# Mutating an antibody Fv against a cupin domain-containing protein

The target, a cupin domain-containing protein: MSAGIYVLPPGATDNQSPHKEDEIYYVVRGKSKMRLGREERSISQGDVIFVEKNLEHRFFDIAEELVLLVVFAPAESG

The starting antibody Fv: VH: EVQLVESGGGLVQPGGSLRLSCAASGFDYDYPFVHWVRQAPGKGLEWVASIDTFMDDTYYADSVKGRFTISADTSKNTAYLQMNSLRAEDTAVYYCARPIHRAFGTFKVYWGQGTLVTVSS VL: DIQMTQSPSSLSASVGDRVTITCRASQSISYKLAWYQQKPGKAPKLLIYSASSLASGVPSRFSGSRSGTDFTLTISSLQPEDFATYYCQQYLTASWTFGQGTKVEIK

This is the structural model for those sequences.
Amino acid sequence: MSAGIYVLPPGATDNQSPHKEDEIYYVVRGKSKMRLGREERSISQGDVIFVEKNLEHRFFDIAEELVLLVVFAPAESG
Amino acid sequence: EVQLVESGGGLVQPGGSLRLSCAASGFDYDYPFVHWVRQAPGKGLEWVASIDTFMDDTYYADSVKGRFTISADTSKNTAYLQMNSLRAEDTAVYYCARPIHRAFGTFKVYWGQGTLVTVSS
Amino acid sequence: DIQMTQSPSSLSASVGDRVTITCRASQSISYKLAWYQQKPGKAPKLLIYSASSLASGVPSRFSGSRSGTDFTLTISSLQPEDFATYYCQQYLTASWTFGQGTKVEIK
Repeated sequence: MSAGIYVLPPGATDNQSPHKEDEIYYVVRGKSKMRLGREERSISQGDVIFVEKNLEHRFFDIAEELVLLVVFAPAESG
Repeated sequence: EVQLVESGGGLVQPGGSLRLSCAASGFDYDYPFVHWVRQAPGKGLEWVASIDTFMDDTYYADSVKGRFTISADTSKNTAYLQMNSLRAEDTAVYYCARPIHRAFGTFKVYWGQGTLVTVSS
Repeated sequence: DIQMTQSPSSLSASVGDRVTITCRASQSISYKLAWYQQKPGKAPKLLIYSASSLASGVPSRFSGSRSGTDFTLTISSLQPEDFATYYCQQYLTASWTFGQGTKVEIK
């Protein structure tokens, strides 16, 4: 298991790549949209988002600086 | 093994067209970002265009907007750069690059060996 | 557009010298800054990412640092294989921007 903070200011490109680990995001603060595979949703402070391994996803339309707690299980391998 | 191979370069007259290809093999995933970066003889690196095949976004340097079009065929793991209305100042080695972005700012990038485009009368 | 201003454009140094190259971003790019080494006829090679993180296989004599929008690449003890051109690059956005390069030559 590994964890950290992921910060996306307004105007940033979330350019993250697909990965082999399951992950959870907790939205510490901010607002944006999120694409998970073919689905899109709005996210905001307090949301918990599970992303299964290999599922491509992006945060976009970042309205307020997005601060996320990210947890990988198993630990992110790179 | 991971490889990027550019092709399609050559000699062309001003006003002409070329299509460059960047074929990828050996990657674990079909990573969605592809960038084209060029280097004129004796000069520095200049970003040209990028595509994000997941969000369907394209990006162009001002120097090439309206003349160049980036695209990809994900079924062939290949990106393309269509170059129209070529000028002498487009003469360069053209590299493709594929970044891999990991959590917490980790960044890897793979580069092809480049393909030479010469625009000359 | 984010501009990357790199200095010096060239420098001469001897083996064993400490070499410092600087790069300034025209606006905040957070830590999204990479350093590359390029030798003639070759593609660029990544040295440093996230302003200060060493890429895999890169010798520890290379280091990077950040102070606001000012970034520094340091080679602590120059080796013969380090004579090359070095570039900084921002990757905060998909529209990449490179510094103009610094050629490191043998004195």

Antibody residues are marked HC (heavy chain) or LC (light chain) and numbered sequentially along each chain. Unmarked residues belong to the target. Every structure and outcome here reflects a computed view of the interface, not a lab result.

The site centered on the target loop from Ala12 to Lys20, contacted mainly by CDR-H1 and CDR-H3. CDR-H2 covered a patch around Arg35, Glu56 and Arg58, while CDR-H3 also reached Ala3, Phe72 and the target's C-terminal tail, Glu76 to Gly78. Each mutant was built on and compared with the parent sequence, meaning the best design so far.

## HC p.Thr106His

Predicted affinity with HC p.Thr106His showed no real departure from the parent sequence. This CDR-H3 threonine had no stable contact, and histidine only grazed Glu76 and Gly78, while HC Arg102 lost its hydrogen bond to Gly78. Threonine stayed.

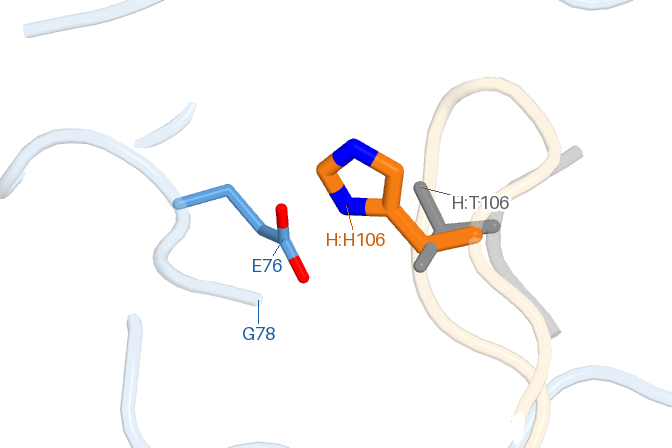
HC p.Thr106His is shown near Glu76 and Gly78, with the old side chain gray, the new orange and target residues blue. The close-ups each come from a single predicted structure, whose polar contacts are dashed; the discussion ignores those that don't recur across predictions.

## HC p.Ala103Pro

The HC p.Ala103Pro mutant was predicted to bind more strongly than the parent sequence. In CDR-H3, alanine had touched Phe72 and made a backbone hydrogen bond to Glu76. Proline gave up that bond but nestled against Tyr6, Gln16, Val70 and Phe72. Its ring probably filled this largely hydrophobic pocket and may have stiffened the loop. The mutation was carried forward.

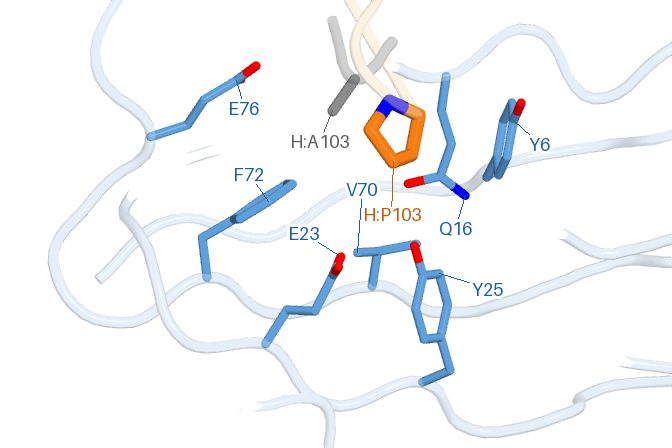
HC p.Ala103Pro is shown with Tyr6, Gln16, Val70 and Phe72.

## HC p.Phe54Lys and HC p.His101Tyr

With HC p.Phe54Lys and HC p.His101Tyr, the computed verdict for binding was severe impairment. The CDR-H2 phenylalanine had spanned Arg35, Gly37 and Glu56 to Arg58; lysine reached only Glu56, forming a salt bridge. In CDR-H3, tyrosine held Asn15 but lost histidine's backbone bonds to Ser17. Either loss could have mattered, and neither mutation was kept.

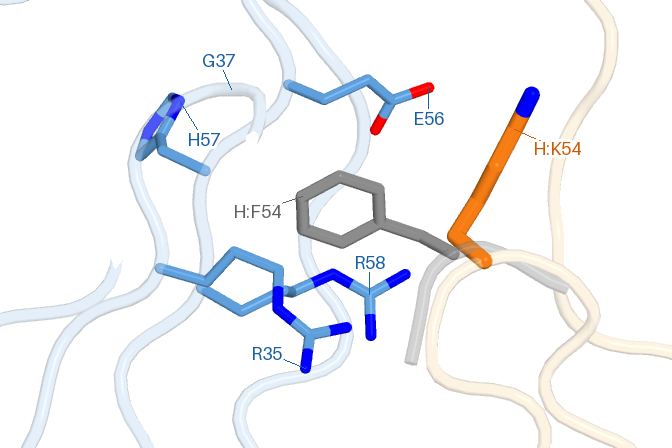
HC p.Phe54Lys is shown with Arg35, Glu56 and Arg58.

## HC p.Phe54Leu and LC p.Ala94Asn

With HC p.Phe54Leu and LC p.Ala94Asn in place, the antibody was expected to bind far worse. HC Phe54 had covered the Arg35 patch, and LC Ala94 in CDR-L3 had held Thr13. Neither replacement could be placed reliably, so contacts could not explain the result. Both were dropped.

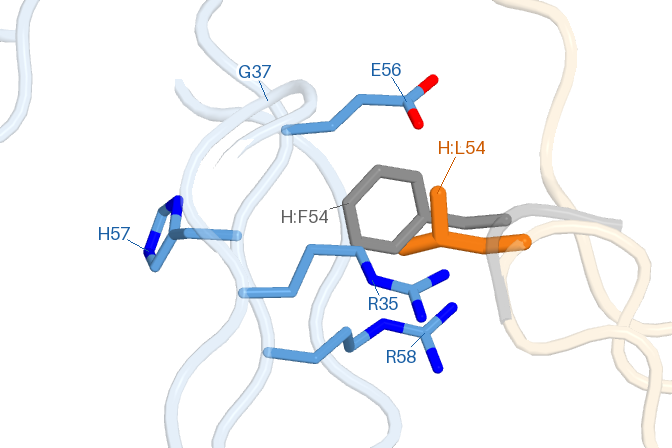
HC p.Phe54Leu is shown with Arg35, Glu56 and Arg58.

## HC p.His101Phe

HC p.His101Phe roughly matched the parent sequence in predicted binding. Phenylalanine lost histidine's hydrogen bond to Asn15, added packing against Tyr6 and Gln16, and preserved the backbone bonds to Ser17. HC Pro103 slipped off Phe72. Gains and losses plausibly cancelled, and histidine remained.

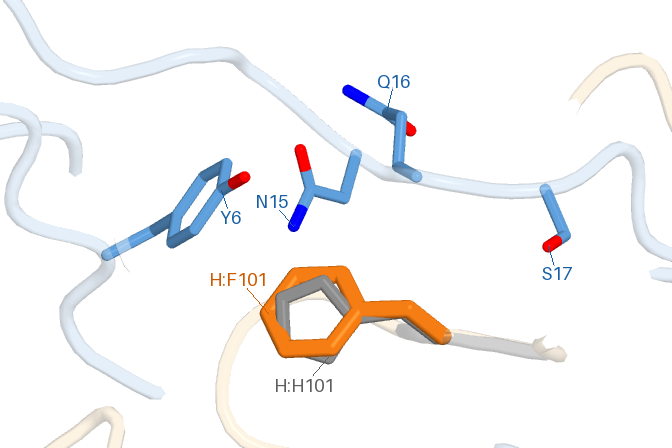
HC p.His101Phe is shown with Tyr6, Asn15, Gln16 and Ser17.

## HC p.Arg102Gln

Incorporating HC p.Arg102Gln reduced predicted affinity. This CDR-H3 arginine had rested against His19 and formed a salt bridge with Glu76. Glutamine found no lasting partner, and neighboring HC Pro103 lost Tyr6 and Gln16. The shorter, neutral side chain apparently anchored the loop less well, so arginine stayed.

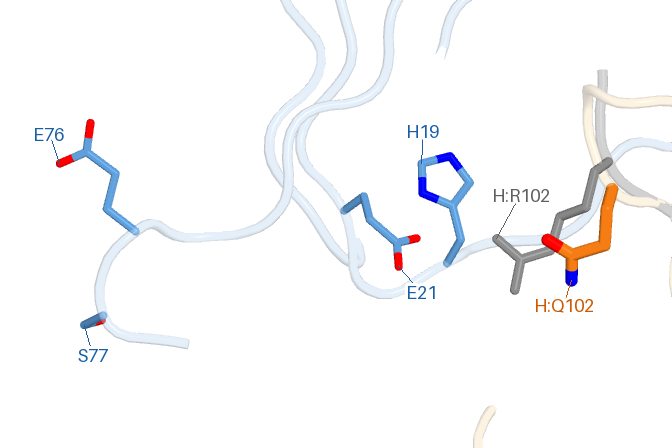
HC p.Arg102Gln is shown with His19, Glu21 and Glu76.

## HC p.Phe104Asp and LC p.Leu92Phe

Modelled affinity with HC p.Phe104Asp and LC p.Leu92Phe declined from the parent sequence. In CDR-H3, aspartate abandoned phenylalanine's contacts with Ala3, Gly4, Val70 and Phe72 and sat beside the likewise negative Glu76. The CDR-L3 phenylalanine retained leucine's contacts and added Gly11. Charge repulsion was a plausible cause, though the mutations were not tested separately. Neither was kept.

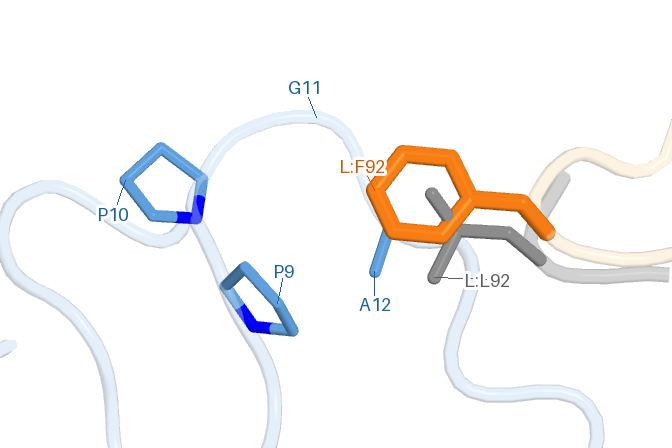
LC p.Leu92Phe is shown with Pro9, Gly11 and Ala12.

## HC p.Pro99Ser and HC p.His101Gln

The mutant carrying HC p.Pro99Ser and HC p.His101Gln was predicted to bind less strongly. At HC position 99 in CDR-H3, either residue merely brushed Ser17. Glutamine still touched Asn15 but lost histidine's hydrogen bond to it and part of the bonding to Ser17. HC Tyr29 also let go of Lys20, suggesting a looser hold along the central loop. Both mutations were discarded.

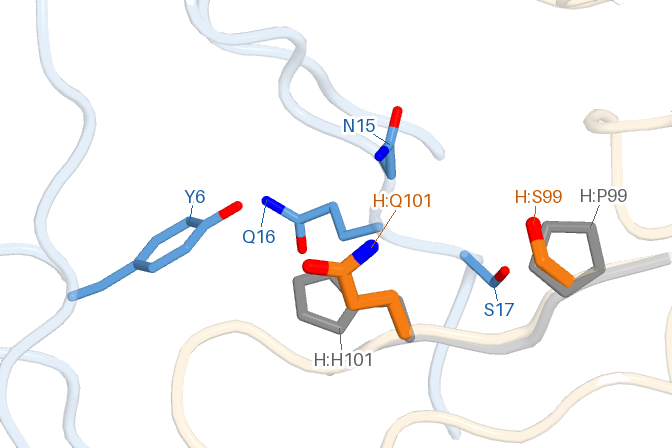
HC p.His101Gln and HC p.Pro99Ser are shown with Asn15, Gln16 and Ser17.

## HC p.Pro103Ser and HC p.Lys108Asn

For HC p.Pro103Ser with HC p.Lys108Asn, the predicted verdict was impaired binding. Of proline's pocket contacts, serine retained only Phe72, and HC Arg102 lost its Glu76 salt bridge. Further along CDR-H3, asparagine gave up lysine's faint touch on Gly78. This fitted a pocket that prefers a nonpolar ring, without isolating that effect. Neither mutation advanced.

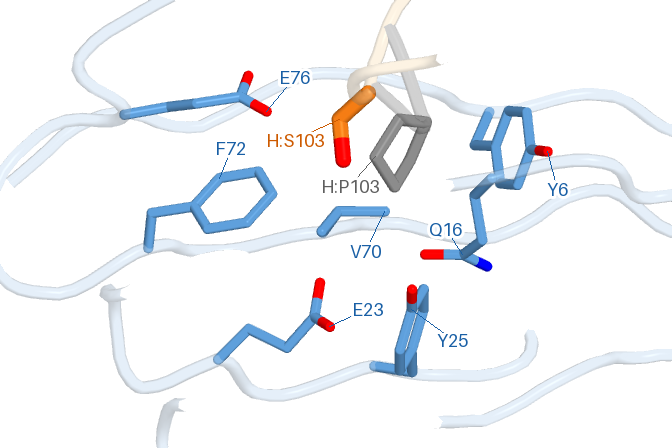
HC p.Pro103Ser is shown with Tyr6, Gln16, Val70 and Phe72.

## HC p.Met55Trp

Against HC p.Met55Trp, the parent sequence was by far the better predicted binder. The CDR-H2 methionine had lain across Arg35, Arg58 and Phe60. Tryptophan left Phe60 for Glu56, His57 and a hydrogen bond to Gly37, while HC Phe54 lost its packing against Arg35 and His57. HC Asp57 gained a salt bridge to Arg35, but the bulky indole probably crowded HC Phe54. Methionine stayed.

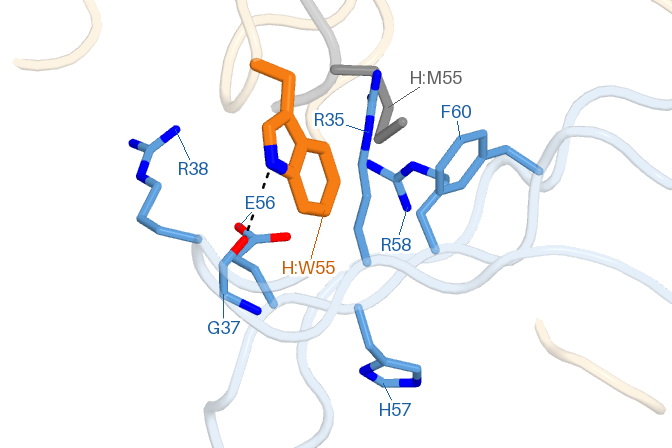
HC p.Met55Trp is shown with Arg35, His57, Arg58 and Phe60.

## HC p.Ile100Phe

HC p.Ile100Phe about equalled the parent sequence as a predicted binder. Where the CDR-H3 isoleucine had skimmed Ser17, phenylalanine pressed against Ser17 and Gly78. However, HC Tyr31 lost Ser17 and Pro18, and HC Tyr29 lost its bond to Asn54. Contact seemed merely redistributed, and isoleucine remained.

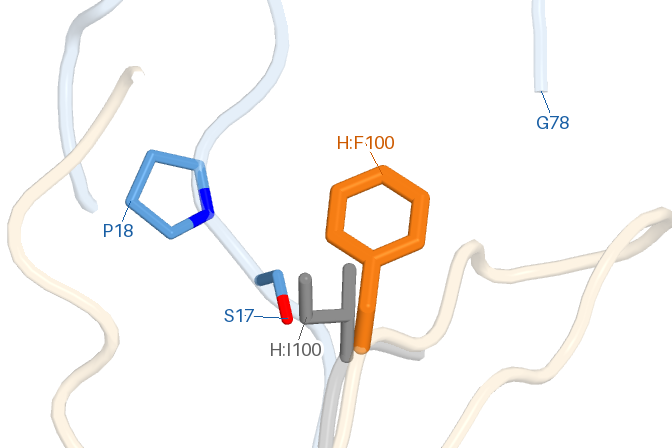
HC p.Ile100Phe is shown with Ser17, Pro18 and Gly78.

## HC p.Phe104Tyr and HC p.Thr106His

Incorporating HC p.Phe104Tyr and HC p.Thr106His boosted predicted affinity. Tyrosine stayed against Ala3 and Gly4, released Val70 and Phe72, and hydrogen-bonded to Ala3's backbone. Histidine turned threonine's glancing contact with Glu76 into a hydrogen bond and leaned on Gly78. Histidine alone had been neutral, but in an earlier parent sequence, so the credit could not be assigned. Both were carried forward.

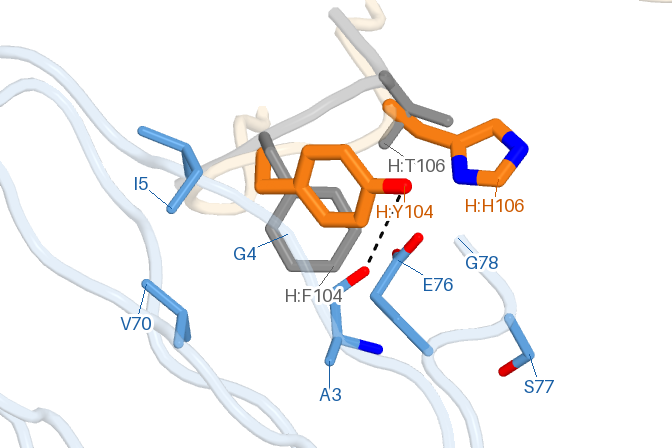
HC p.Phe104Tyr and HC p.Thr106His are shown with Ala3, Gly4, Glu76 and Gly78.

## HC p.Phe33Trp

Computed affinity with HC p.Phe33Trp fell below that of the parent sequence. In CDR-H1, tryptophan preserved phenylalanine's packing against Thr13, Asn15 and Arg58 and added a hydrogen bond to Asn15's backbone. LC Ala94 lost its packing against Thr13, but the contacts did not clearly explain the decline. Phenylalanine stayed.

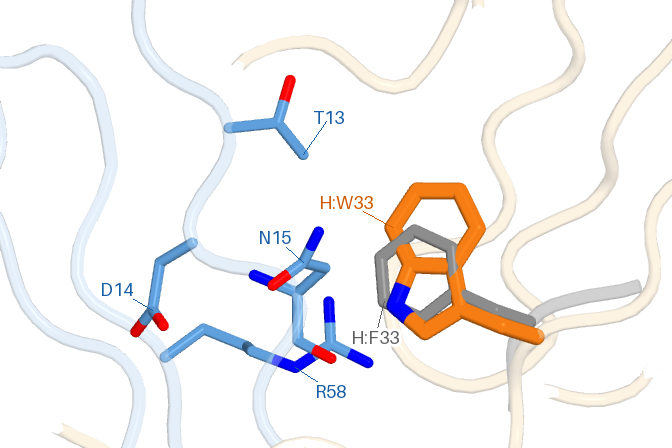
HC p.Phe33Trp is shown with Thr13, Asn15 and Arg58.

## HC p.Tyr104Gly

The HC p.Tyr104Gly mutant was predicted to bind more strongly than the parent sequence. Glycine surrendered tyrosine's packing and hydrogen bond, only skimming Ala3 to Tyr6. Elsewhere, HC Pro32 gained Pro18, HC His101 gained Gln16, and HC Arg102 gained Phe72 while losing its Glu76 salt bridge. Glycine's small size and backbone freedom may have let its neighbors settle closer. It was kept.

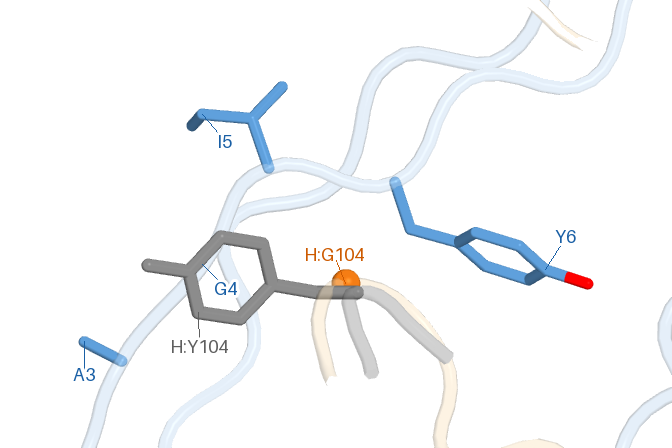
HC p.Tyr104Gly is shown with Ala3, Gly4, Ile5 and Tyr6.

## HC p.Met55Tyr and HC p.Arg102Lys

With HC p.Met55Tyr and HC p.Arg102Lys, the modelled verdict was weaker binding. Tyrosine traded methionine's Phe60 contact for hydrogen bonds to the Gly37 and Glu56 backbones, and HC Phe54 shifted from Arg35 toward Arg38. Lysine kept arginine's salt bridge to Glu21 and added one to Glu76, but lost Phe72 and Gly78. Lost packing at either site may have outweighed the new polar bonds. Neither was kept.

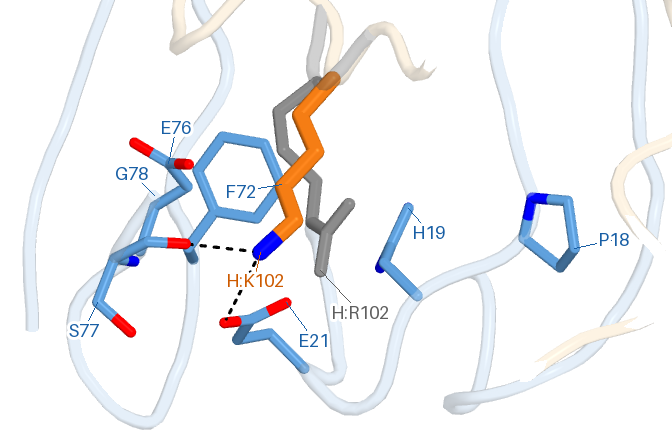
HC p.Arg102Lys is shown with His19, Glu21, Phe72 and Glu76.

## The final design

The best design combined HC p.Ala103Pro, HC p.Phe104Gly (by way of tyrosine) and HC p.Thr106His, all in CDR-H3. It was predicted to bind far better than the start, with a confidently modelled interface.

Its sequence: VH: EVQLVESGGGLVQPGGSLRLSCAASGFDYDYPFVHWVRQAPGKGLEWVASIDTFMDDTYYADSVKGRFTISADTSKNTAYLQMNSLRAEDTAVYYCARPIHRPGGHFKVYWGQGTLVTVSS VL: DIQMTQSPSSLSASVGDRVTITCRASQSISYKLAWYQQKPGKAPKLLIYSASSLASGVPSRFSGSRSGTDFTLTISSLQPEDFATYYCQQYLTASWTFGQGTKVEIK

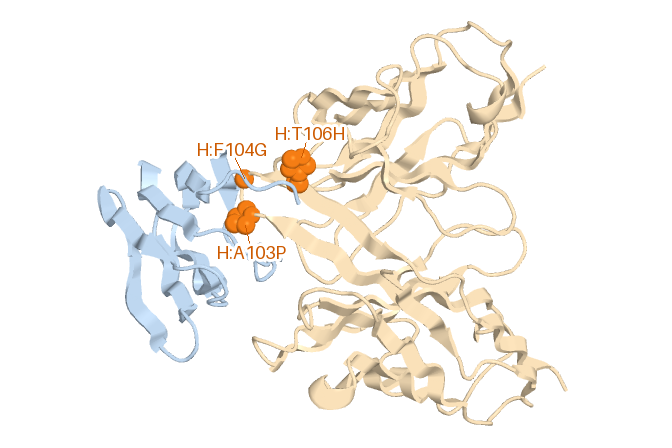
The final complex shows the target in pale blue, the antibody in pale orange and changed side chains as orange spheres.

## What this target wants from a binder

In CDR-H3, the predictions favored a compact nonpolar ring, HC Pro103, against Tyr6 and Phe72, and a long cation, HC Arg102, near Glu21 and Glu76. HC position 101 accepted histidine or phenylalanine, both of which preserved the backbone bonds to Ser17. Glycine beat tyrosine at HC position 104, and HC His106 offered a hydrogen bond to Glu76, though its own benefit was never isolated.

Around Arg35 and Arg58, the predictions favored keeping aromatic HC Phe54 beside flexible HC Met55, and phenylalanine over tryptophan at HC position 33. HC Asp52 paired with Arg58, while HC Tyr29 and HC Tyr31 lined the central loop, although these were never varied. LC Leu92 and LC Ala94 held Thr13 through their backbones.

The predictions argued against bulky aromatics at HC position 55 and neutral glutamine at HC position 102. Less certainly, because the mutations came in pairs, they argued against replacing HC Phe54 or placing an acid beside Glu76. An extra hydrogen bond was no guarantee of better predicted binding, particularly when neighboring residues lost their packing.